The target was a PepSY domain-containing protein from Alphaproteobacteria. Its site, a surface of strands and adjoining loops, faced an antibody Fv whose heavy chain (HC) and light chain (LC) are each numbered sequentially here.

Target sequence: MVLVLLSLPPARAQQAEVKEAAQSFNCKPTKLEVMKQVTGRMPETLYKVSCATPKDAFVLVQCRNRTCTVIR

Starting Fv: VH: EVQLVQSGAEVKKPGSSVKVSCKASGGTFSKSIISWVRQAPGQGLEWMGGIIFGFDVTNYAQKFQGRVTITADESTSTAYMELSSLRSEDTAVYYCARIRLGDILYIDSWGQGTLVTVSS VL: NFMLTQPHSVSESPGKTVTISCTRSSGSIDISNVYWYQQRPGSAPTTVIYRDDERPSGVPDRFSGSIDSSSNSASLTISGLKTEDEADYYCQSHGGDSFFGVFGGGTKLTVL

Folding the sequences together gives this model.
């Protein structure tokens, strides 16, 4: 129940943007996890994108005000 | 090159808590994961948990879930590990370790270690 | 849930080669990177191998890492052994969504 809610709202369009951002950093996405979500006037979400390639790699993507950037 | 400087040794009684600090020297913890690892006398390394510095995102080993709290203070580039409900088997050297976020993820720096002795 | 098993101790003479094994109890050794740490007595550990076989800057090329998928194990090989290599060695791997992984039990290397 809580798991379904975490994976559905705002996430469809934003998840596509997050996966695309990770791919631009040489990551073939396998899993998207919400690591932190701040709601309100300035919503902010931190994603961890696990990669099939490179092995055992992940990319952190921060989304704020409809803009997603890779944390490096 | 960042150096990790930890707080000094502590002697604690069973049932109390300890809070160990880990401060960046010669750099910052921005874009870093800080991991905490302990080593009981004569024993191996044991991962306790970690934090993504600046985002307050933590992950804890199941063994320590509920007893460990890892925090960070961005203004001082310091991470903290607090272990509660101490027992004699918690006597160990506690290390912090840094992973810089980037293409290659590995521990590139270790603190000097902090001996915590739980006496009784 | 998995363990990494290492021999308790190994020994070899200066100038020779030693190999320290690290065997994964469940799941494939290939699913995660393997890391190796050296810990001299009284000191903090240091990373000597990351991503199975890569060395951080400053680690001599006589340290090498390898993976053997058929035995489900990783190995740390140290050639041209020096007395300063006498230390405890730990492997590490993780097996899922964690940032951090499981350590092997450690191996004491004695250089005689």
């Amino acid at each position: 129940m809580v798991l379904v809610l975490l994976s559905l709202p705002p996430a469809r369009a934003q998840q596509a943007e997050v996966k695309e951002a990770a791919q631009s950093f040489n990551c073939k996405p396998t899993k998207l996890e919400v690591m932190k979500q701040v709601t309100g006037r300035m919503p902010e979400t931190l994603y961890k994108v696990s990669c099939a390639t490179p092995k055992d790699a992940f990319v952190l993507v921060q989304c704020r005000n409809r803009t997603c950037t890779v944390i490096r | 090159e960042v150096q990790l400087v930890q707080s000094g040794a502590e002697v604690k009684k069973p049932g109390s808590s300890v809070k160990v600090s880990c401060k960046a020297s010669g750099g910052t913890f921005s874009k870093s994961i800080i991991s905490w690892v302990r080593q009981a006398p004569g024993q191996g390394l044991e991962w306790m948990g970690g934090i993504i510095f600046g985002f307050d995102v933590t992950n804890y080993a199941q063994k320590f879930q509920g007893r460990v709290t890892i925090t960070a203070d961005e203004s001082t580039s310091t991470a903290y590990m607090e272990l509660s409900s101490l027992r004699s088997e918690d006597t160990a050297v506690y290390y912090c370790a840094r992973i810089r976020l980037g293409d290659i993820l590995y521990i590139d720096s270790w603190g000097q270690g902090t001996l915590v002795t739980v006496s009784s | 849930n998995f363990m990494l098993t290492q021999p308790h101790s190994v020994s070899e003479s200066p100038g020779k080669t030693v190999t320290i094994s690290c065997t994964r109890s469940s799941g494939s050794i290939d699913i995660s990177n393997v890391y190796w740490y050296q810990q001299r007595p009284g000191s903090a550990p240091t990373t000597v191998i990351y991503r199975d076989d890569e060395r951080p800057s400053g680690v001599p090329d006589r340290f090498s890492g390898s993976i053997d998928s058929s035995s489900n194990s990783a190995s740390l090989t140290i050639s041209g052994l020096k007395t300063e290599d006498e230390a405890d060695y730990y492997c590490q791997s993780h097996g899922g969504d964690s940032f951090f992984g499981v350590f092997g039990g450690g191996t004491k290397l004695t250089v005689l």

Initially, HC I52, F55, V57, L101 and L105 covered the target's strands, while LC loops met target K55 and D56. All structures and binding outcomes were computational estimates, and none was measured.

## Mutant 1

HC K31N + LC I31P improved predicted binding and became the incumbent. In CDR-H1, asparagine kept lysine's packing and hydrogen bond with target R72 and also reached target I71. In CDR-L1, proline grazed target K55 and D56, where isoleucine had grazed only K55. The added packing may have helped, but neither edit was tested alone.

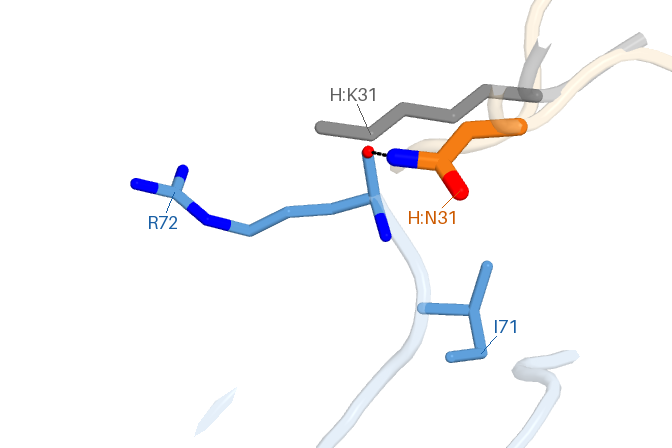
HC K31N beside target I71 and R72, with the old side chain gray, the new one orange and target residues blue. Dashes in these pictures mark polar contacts in a single prediction; some don't hold up in repeat predictions, and the text doesn't count them.

## Mutant 2

After HC N31V, modelled binding was essentially unchanged, and the incumbent stayed. Valine still rested against target I71 but gave up both the packing on R72 and the hydrogen bond to its backbone, suggesting that these were dispensable.

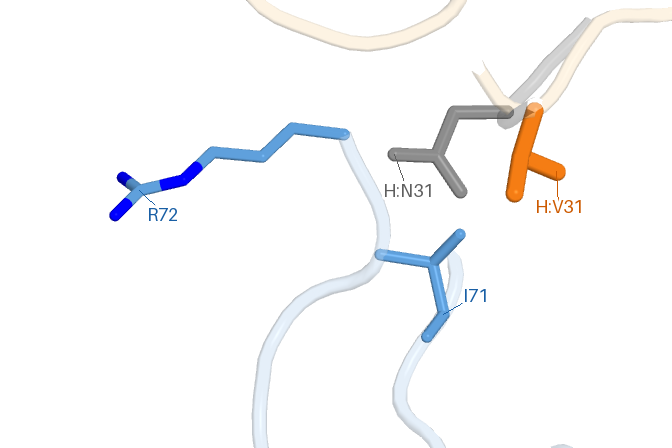
HC N31V beside target I71 and R72.

## Mutant 3

Introduced together, HC D56G + HC V57P + LC N33E severely compromised predicted affinity. HC V57 had lain against target M35 and K36, HC D56 had brushed K36, and LC N33 had hydrogen-bonded to target K55 and D56. The mutant could not be placed reliably, so distortion of CDR-H2 by glycine and proline remained a conjecture.

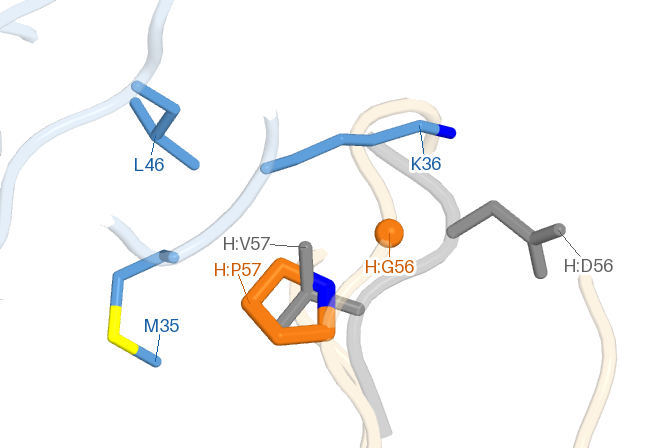
HC V57P + HC D56G laid onto the incumbent's pose, with target M35, K36 and L46.

## Mutant 4

The LC P31T + LC N33H mutant looked like a step backward in the predictions. Histidine preserved asparagine's hydrogen bonds and added packing against target K55, while threonine lost only proline's faint touch on target D56. These small differences did not explain the decline.

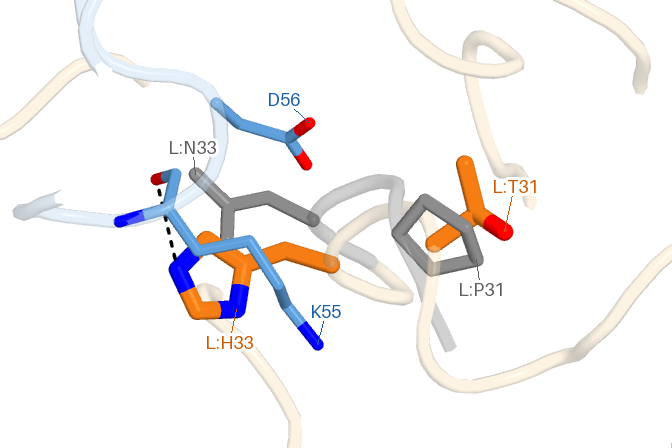
LC N33H + LC P31T beside target K55 and D56.

## Mutant 5

As a variant of the incumbent, HC G102H was predicted to bind about equally well and was not retained. The CDR-H3 glycine had skimmed target F58, and histidine found no lasting partner for its ring.

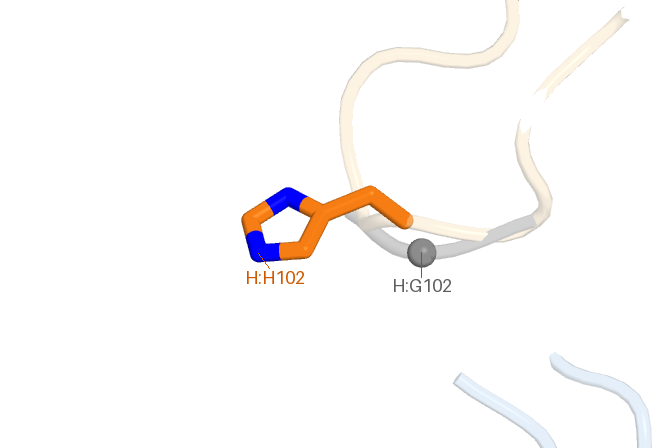
HC G102H, with no target residue near enough to draw.

## Mutant 6

For HC F55V + LC N33W, the computed verdict was far worse, and no dependable pose emerged. HC F55 had spread its ring over target L46, Q62 and I71, a span probably beyond valine. Tryptophan may also have crowded target K55 and D56, where LC N33 had hydrogen-bonded.

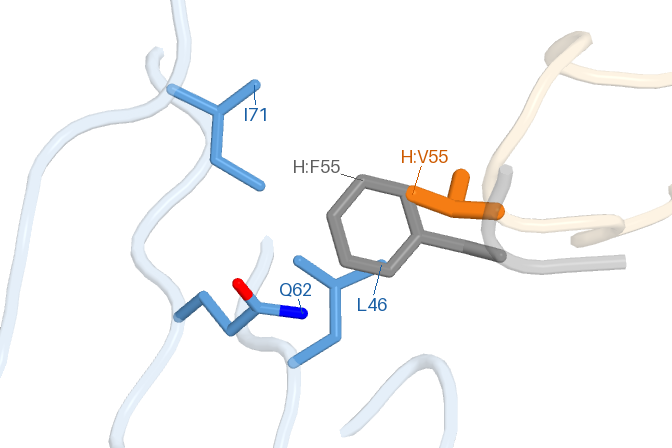
HC F55V beside target L46, Q62 and I71.

## Mutant 7

The consequence of HC D103L was improved predicted binding, making this the incumbent. The aspartate, salt-bridged to target R72 in the starting design, had by now no stable contact. Leucine settled against target F25, N26, C27, P54 and V59, and nearby HC L101 gained packing on target I71. This largely nonpolar patch apparently suited a hydrocarbon side chain better than a carboxylate, which is costly to strip of water.

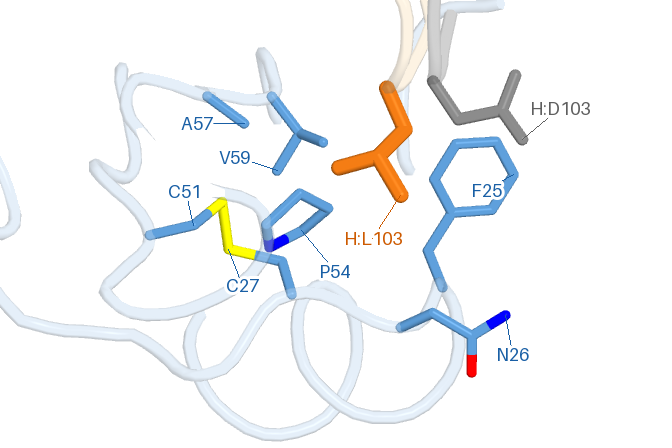
HC D103L among target F25, N26, C27, C51, P54, A57 and V59.

## Mutant 8

Computed binding after HC I33Y + LC P31V + LC G101R was about the same, and the edits were not kept. Tyrosine lost isoleucine's marginal contact with target F58, and valine grazed target K55 and D56 as proline had. In CDR-L3, neither glycine nor arginine engaged the target consistently.

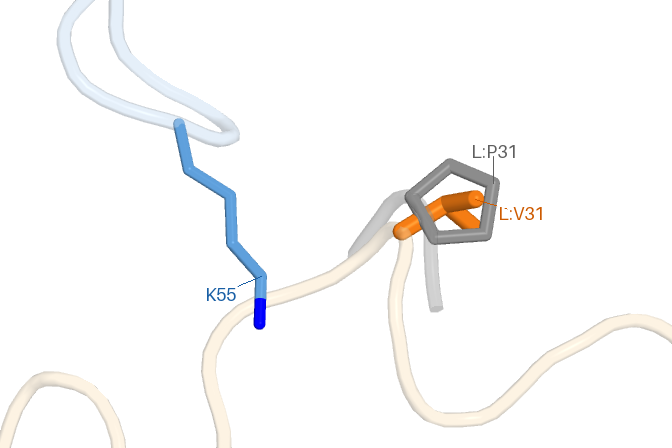
LC P31V beside target K55.

## Mutant 9

Placed in the binder, HC F55D + LC P31N + LC S32E gave a much poorer expected affinity, with no trustworthy pose. The replaced LC residues had only skirted target K55 and D56, whereas HC F55 had covered target L46, Q62 and I71. Putting a charge on that mostly nonpolar surface was a plausible cause, though not an isolated one.

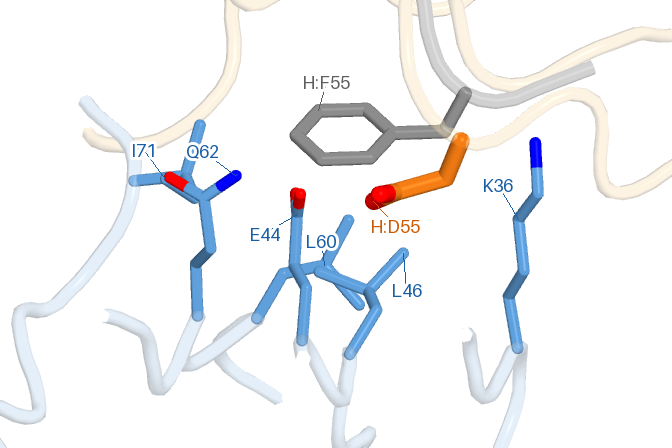
HC F55D laid onto the incumbent's pose, with target K36, E44, L46, L60, Q62 and I71.

## Mutant 10

HC I52W + HC L105W + LC D30E looked like a large setback for modelled binding. HC W52 reached beyond isoleucine's partner, target L60, to M35, L46 and F58. HC W105 stayed on target F58, and LC E30 kept the backbone hydrogen bond to target K55. However, HC F55 lost target Q62 and HC L101 lost target I71, suggesting that the added bulk displaced neighbouring side chains.

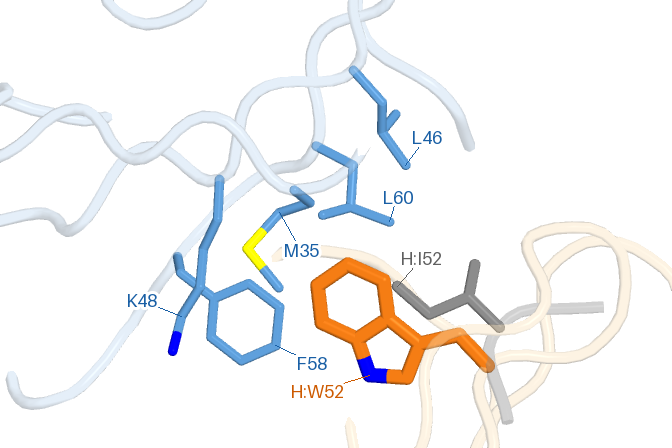
HC I52W beside target M35, L46, K48, F58 and L60.

## Mutant 11

LC D30G was predicted to be about as effective a binder as the incumbent, which remained in place. The hydrogen bond to target K55 came from the binder's backbone and survived removal of the side chain. Elsewhere, LC D97 came near the like-charged target E33 without evident net cost.

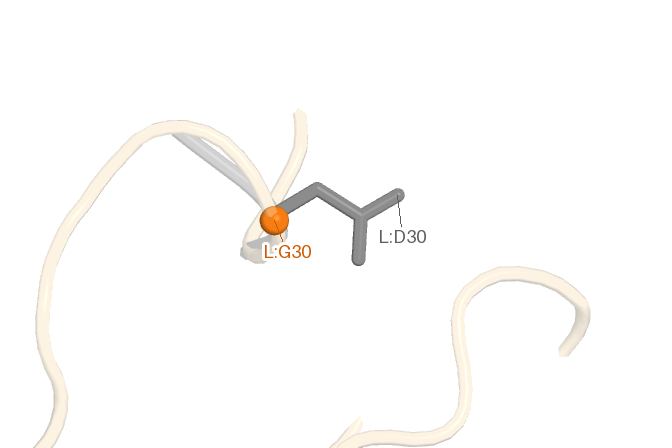
LC D30G, with no target residue within drawing range.

## Mutant 12

The prediction for HC V57K + HC L105W was, in short, much worse. Lysine kept valine's contact with target M35 but lost K36, perhaps through charge repulsion. Tryptophan lay against target F58, as leucine had, and added a hydrogen bond to its backbone. Both mutants carrying HC L105W thus fared badly, although neither isolated it.

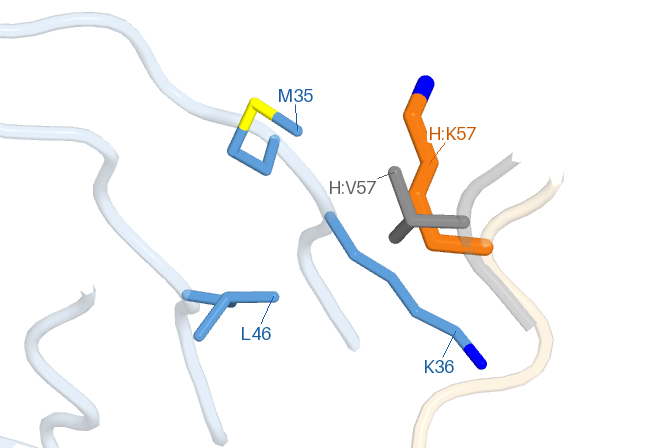
HC V57K beside target M35, K36 and L46.

## Mutant 13

With HC I34V + HC R100P + LC D30G, predicted binding improved, and all three edits entered the incumbent. Neither HC position touched the target steadily before or after, and LC G30 kept the backbone hydrogen bond to target K55, so these contacts offered no explanation. Since LC D30G alone had been neutral, the HC edits probably contributed, perhaps with proline shaping CDR-H3.

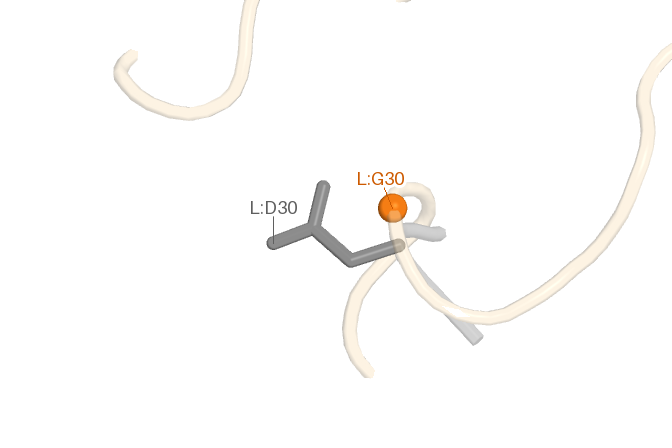
LC D30G in this mutant, with no target residue close enough to show.

## Mutant 14

After HC L103E + LC P31D, expected binding was sharply reduced. Glutamate surrendered all of leucine's packing on target F25, N26, C27, P54 and V59, while LC D31, like proline, merely brushed target K55 and D56. LC D97 gained a salt bridge to target K31 but also approached target E33. The vacated nonpolar patch was the likeliest cause, consistent with mutant 7.

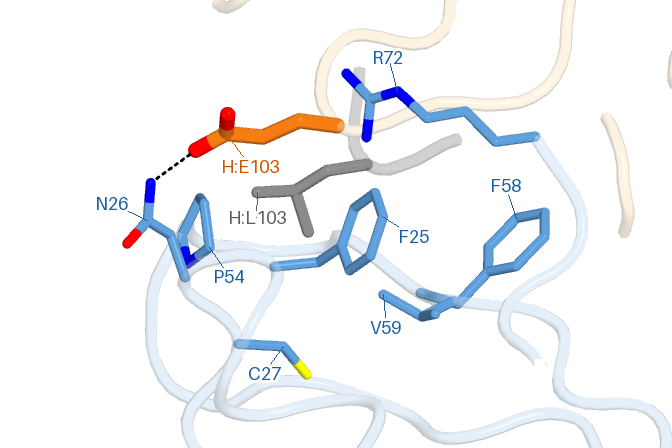
HC L103E beside target F25, N26, C27, P54, F58, V59 and R72.

## Mutant 15

Introducing LC S32Y + LC N33L + LC G96K roughly conserved modelled affinity, and the incumbent stood. Tyrosine lost serine's backbone hydrogen bond to target K55. Leucine lost asparagine's bond to the K55 backbone but packed against K55 and D56 and kept its own backbone bond to D56. Lysine lost glycine's slight touch on target K48. Packing may have offset the missing hydrogen bonds.

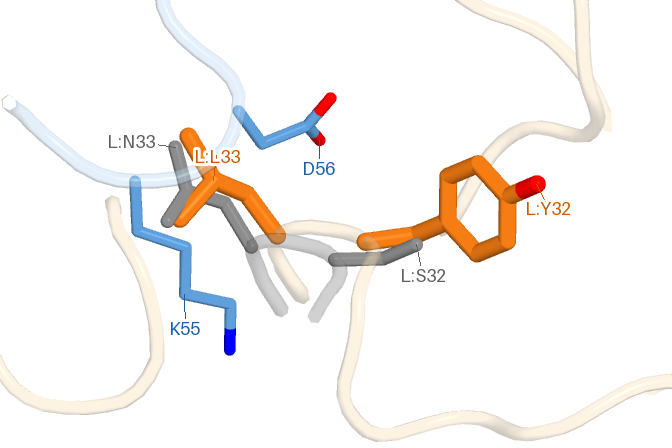
LC N33L + LC S32Y beside target K55 and D56.

## Mutant 16

Relative to the incumbent, HC F55L was a weaker predicted binder. Leucine retained the backbone hydrogen bond to target K36 and the packing on L46, but no longer reached Q62 or I71. HC L103 also lost target V59, and LC N33 its bond to the target K55 backbone, suggesting that the ring helped seat the wider interface.

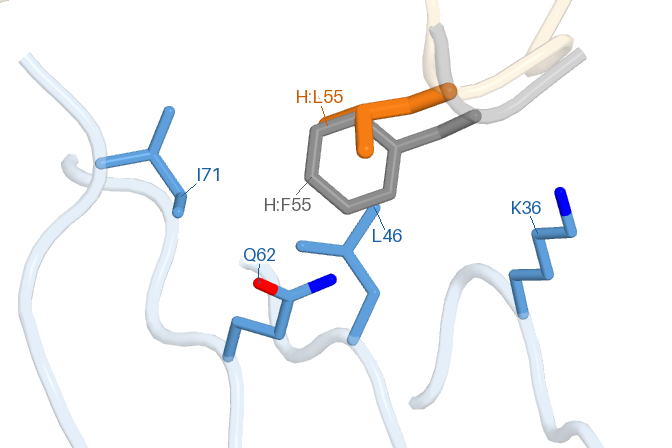
HC F55L beside target K36, L46, Q62 and I71.

## The final design

Mutant 13 was the best overall and was predicted to bind far better than the start. It carried HC K31N + HC I34V + HC R100P + HC D103L + LC D30G + LC I31P.

Final Fv: VH: EVQLVQSGAEVKKPGSSVKVSCKASGGTFSNSIVSWVRQAPGQGLEWMGGIIFGFDVTNYAQKFQGRVTITADESTSTAYMELSSLRSEDTAVYYCARIPLGLILYIDSWGQGTLVTVSS VL: NFMLTQPHSVSESPGKTVTISCTRSSGSIGPSNVYWYQQRPGSAPTTVIYRDDERPSGVPDRFSGSIDSSSNSASLTISGLKTEDEADYYCQSHGGDSFFGVFGGGTKLTVL

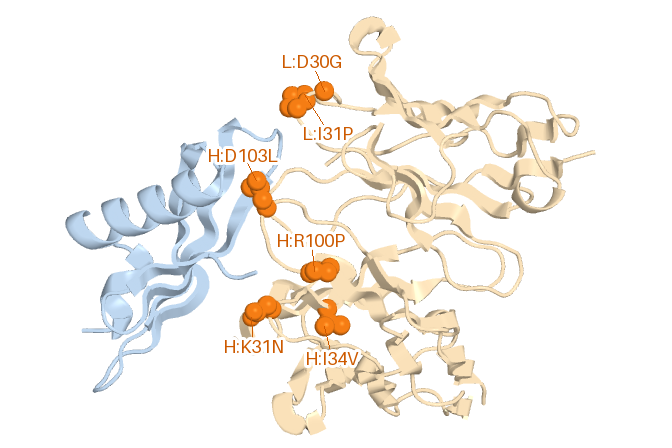
The final complex, with the target pale blue, the binder pale orange and side chains that differ from the start as orange spheres.

## What the target wanted

The predictions favored nonpolar HC side chains of the proper size. The clearest evidence, from single edits, supported leucine at HC 103, against the patch around target F25, P54 and V59, and phenylalanine at HC 55, across target L46, Q62 and I71. Around them, aliphatic HC I52, V57, L101 and L105 covered target M35, K36, F58, L60 and I71, while either asparagine or valine served at HC 31.

The LC held the target's K55 and D56 loop through a salt bridge from LC D52 and hydrogen bonds largely from the CDR-L1 backbone. LC 30 needed no side chain, and LC 33 accepted asparagine or, in one combination, leucine.

The predictions disfavored a smaller side chain at HC 55 and an acid at HC 103. Less certainly, because the edits came in groups, they argued against charge at HC 55, lysine or proline at HC 57, and tryptophan at HC 52 or 105. Covering an unoccupied nonpolar patch served modelled binding better than enlarging residues already in contact.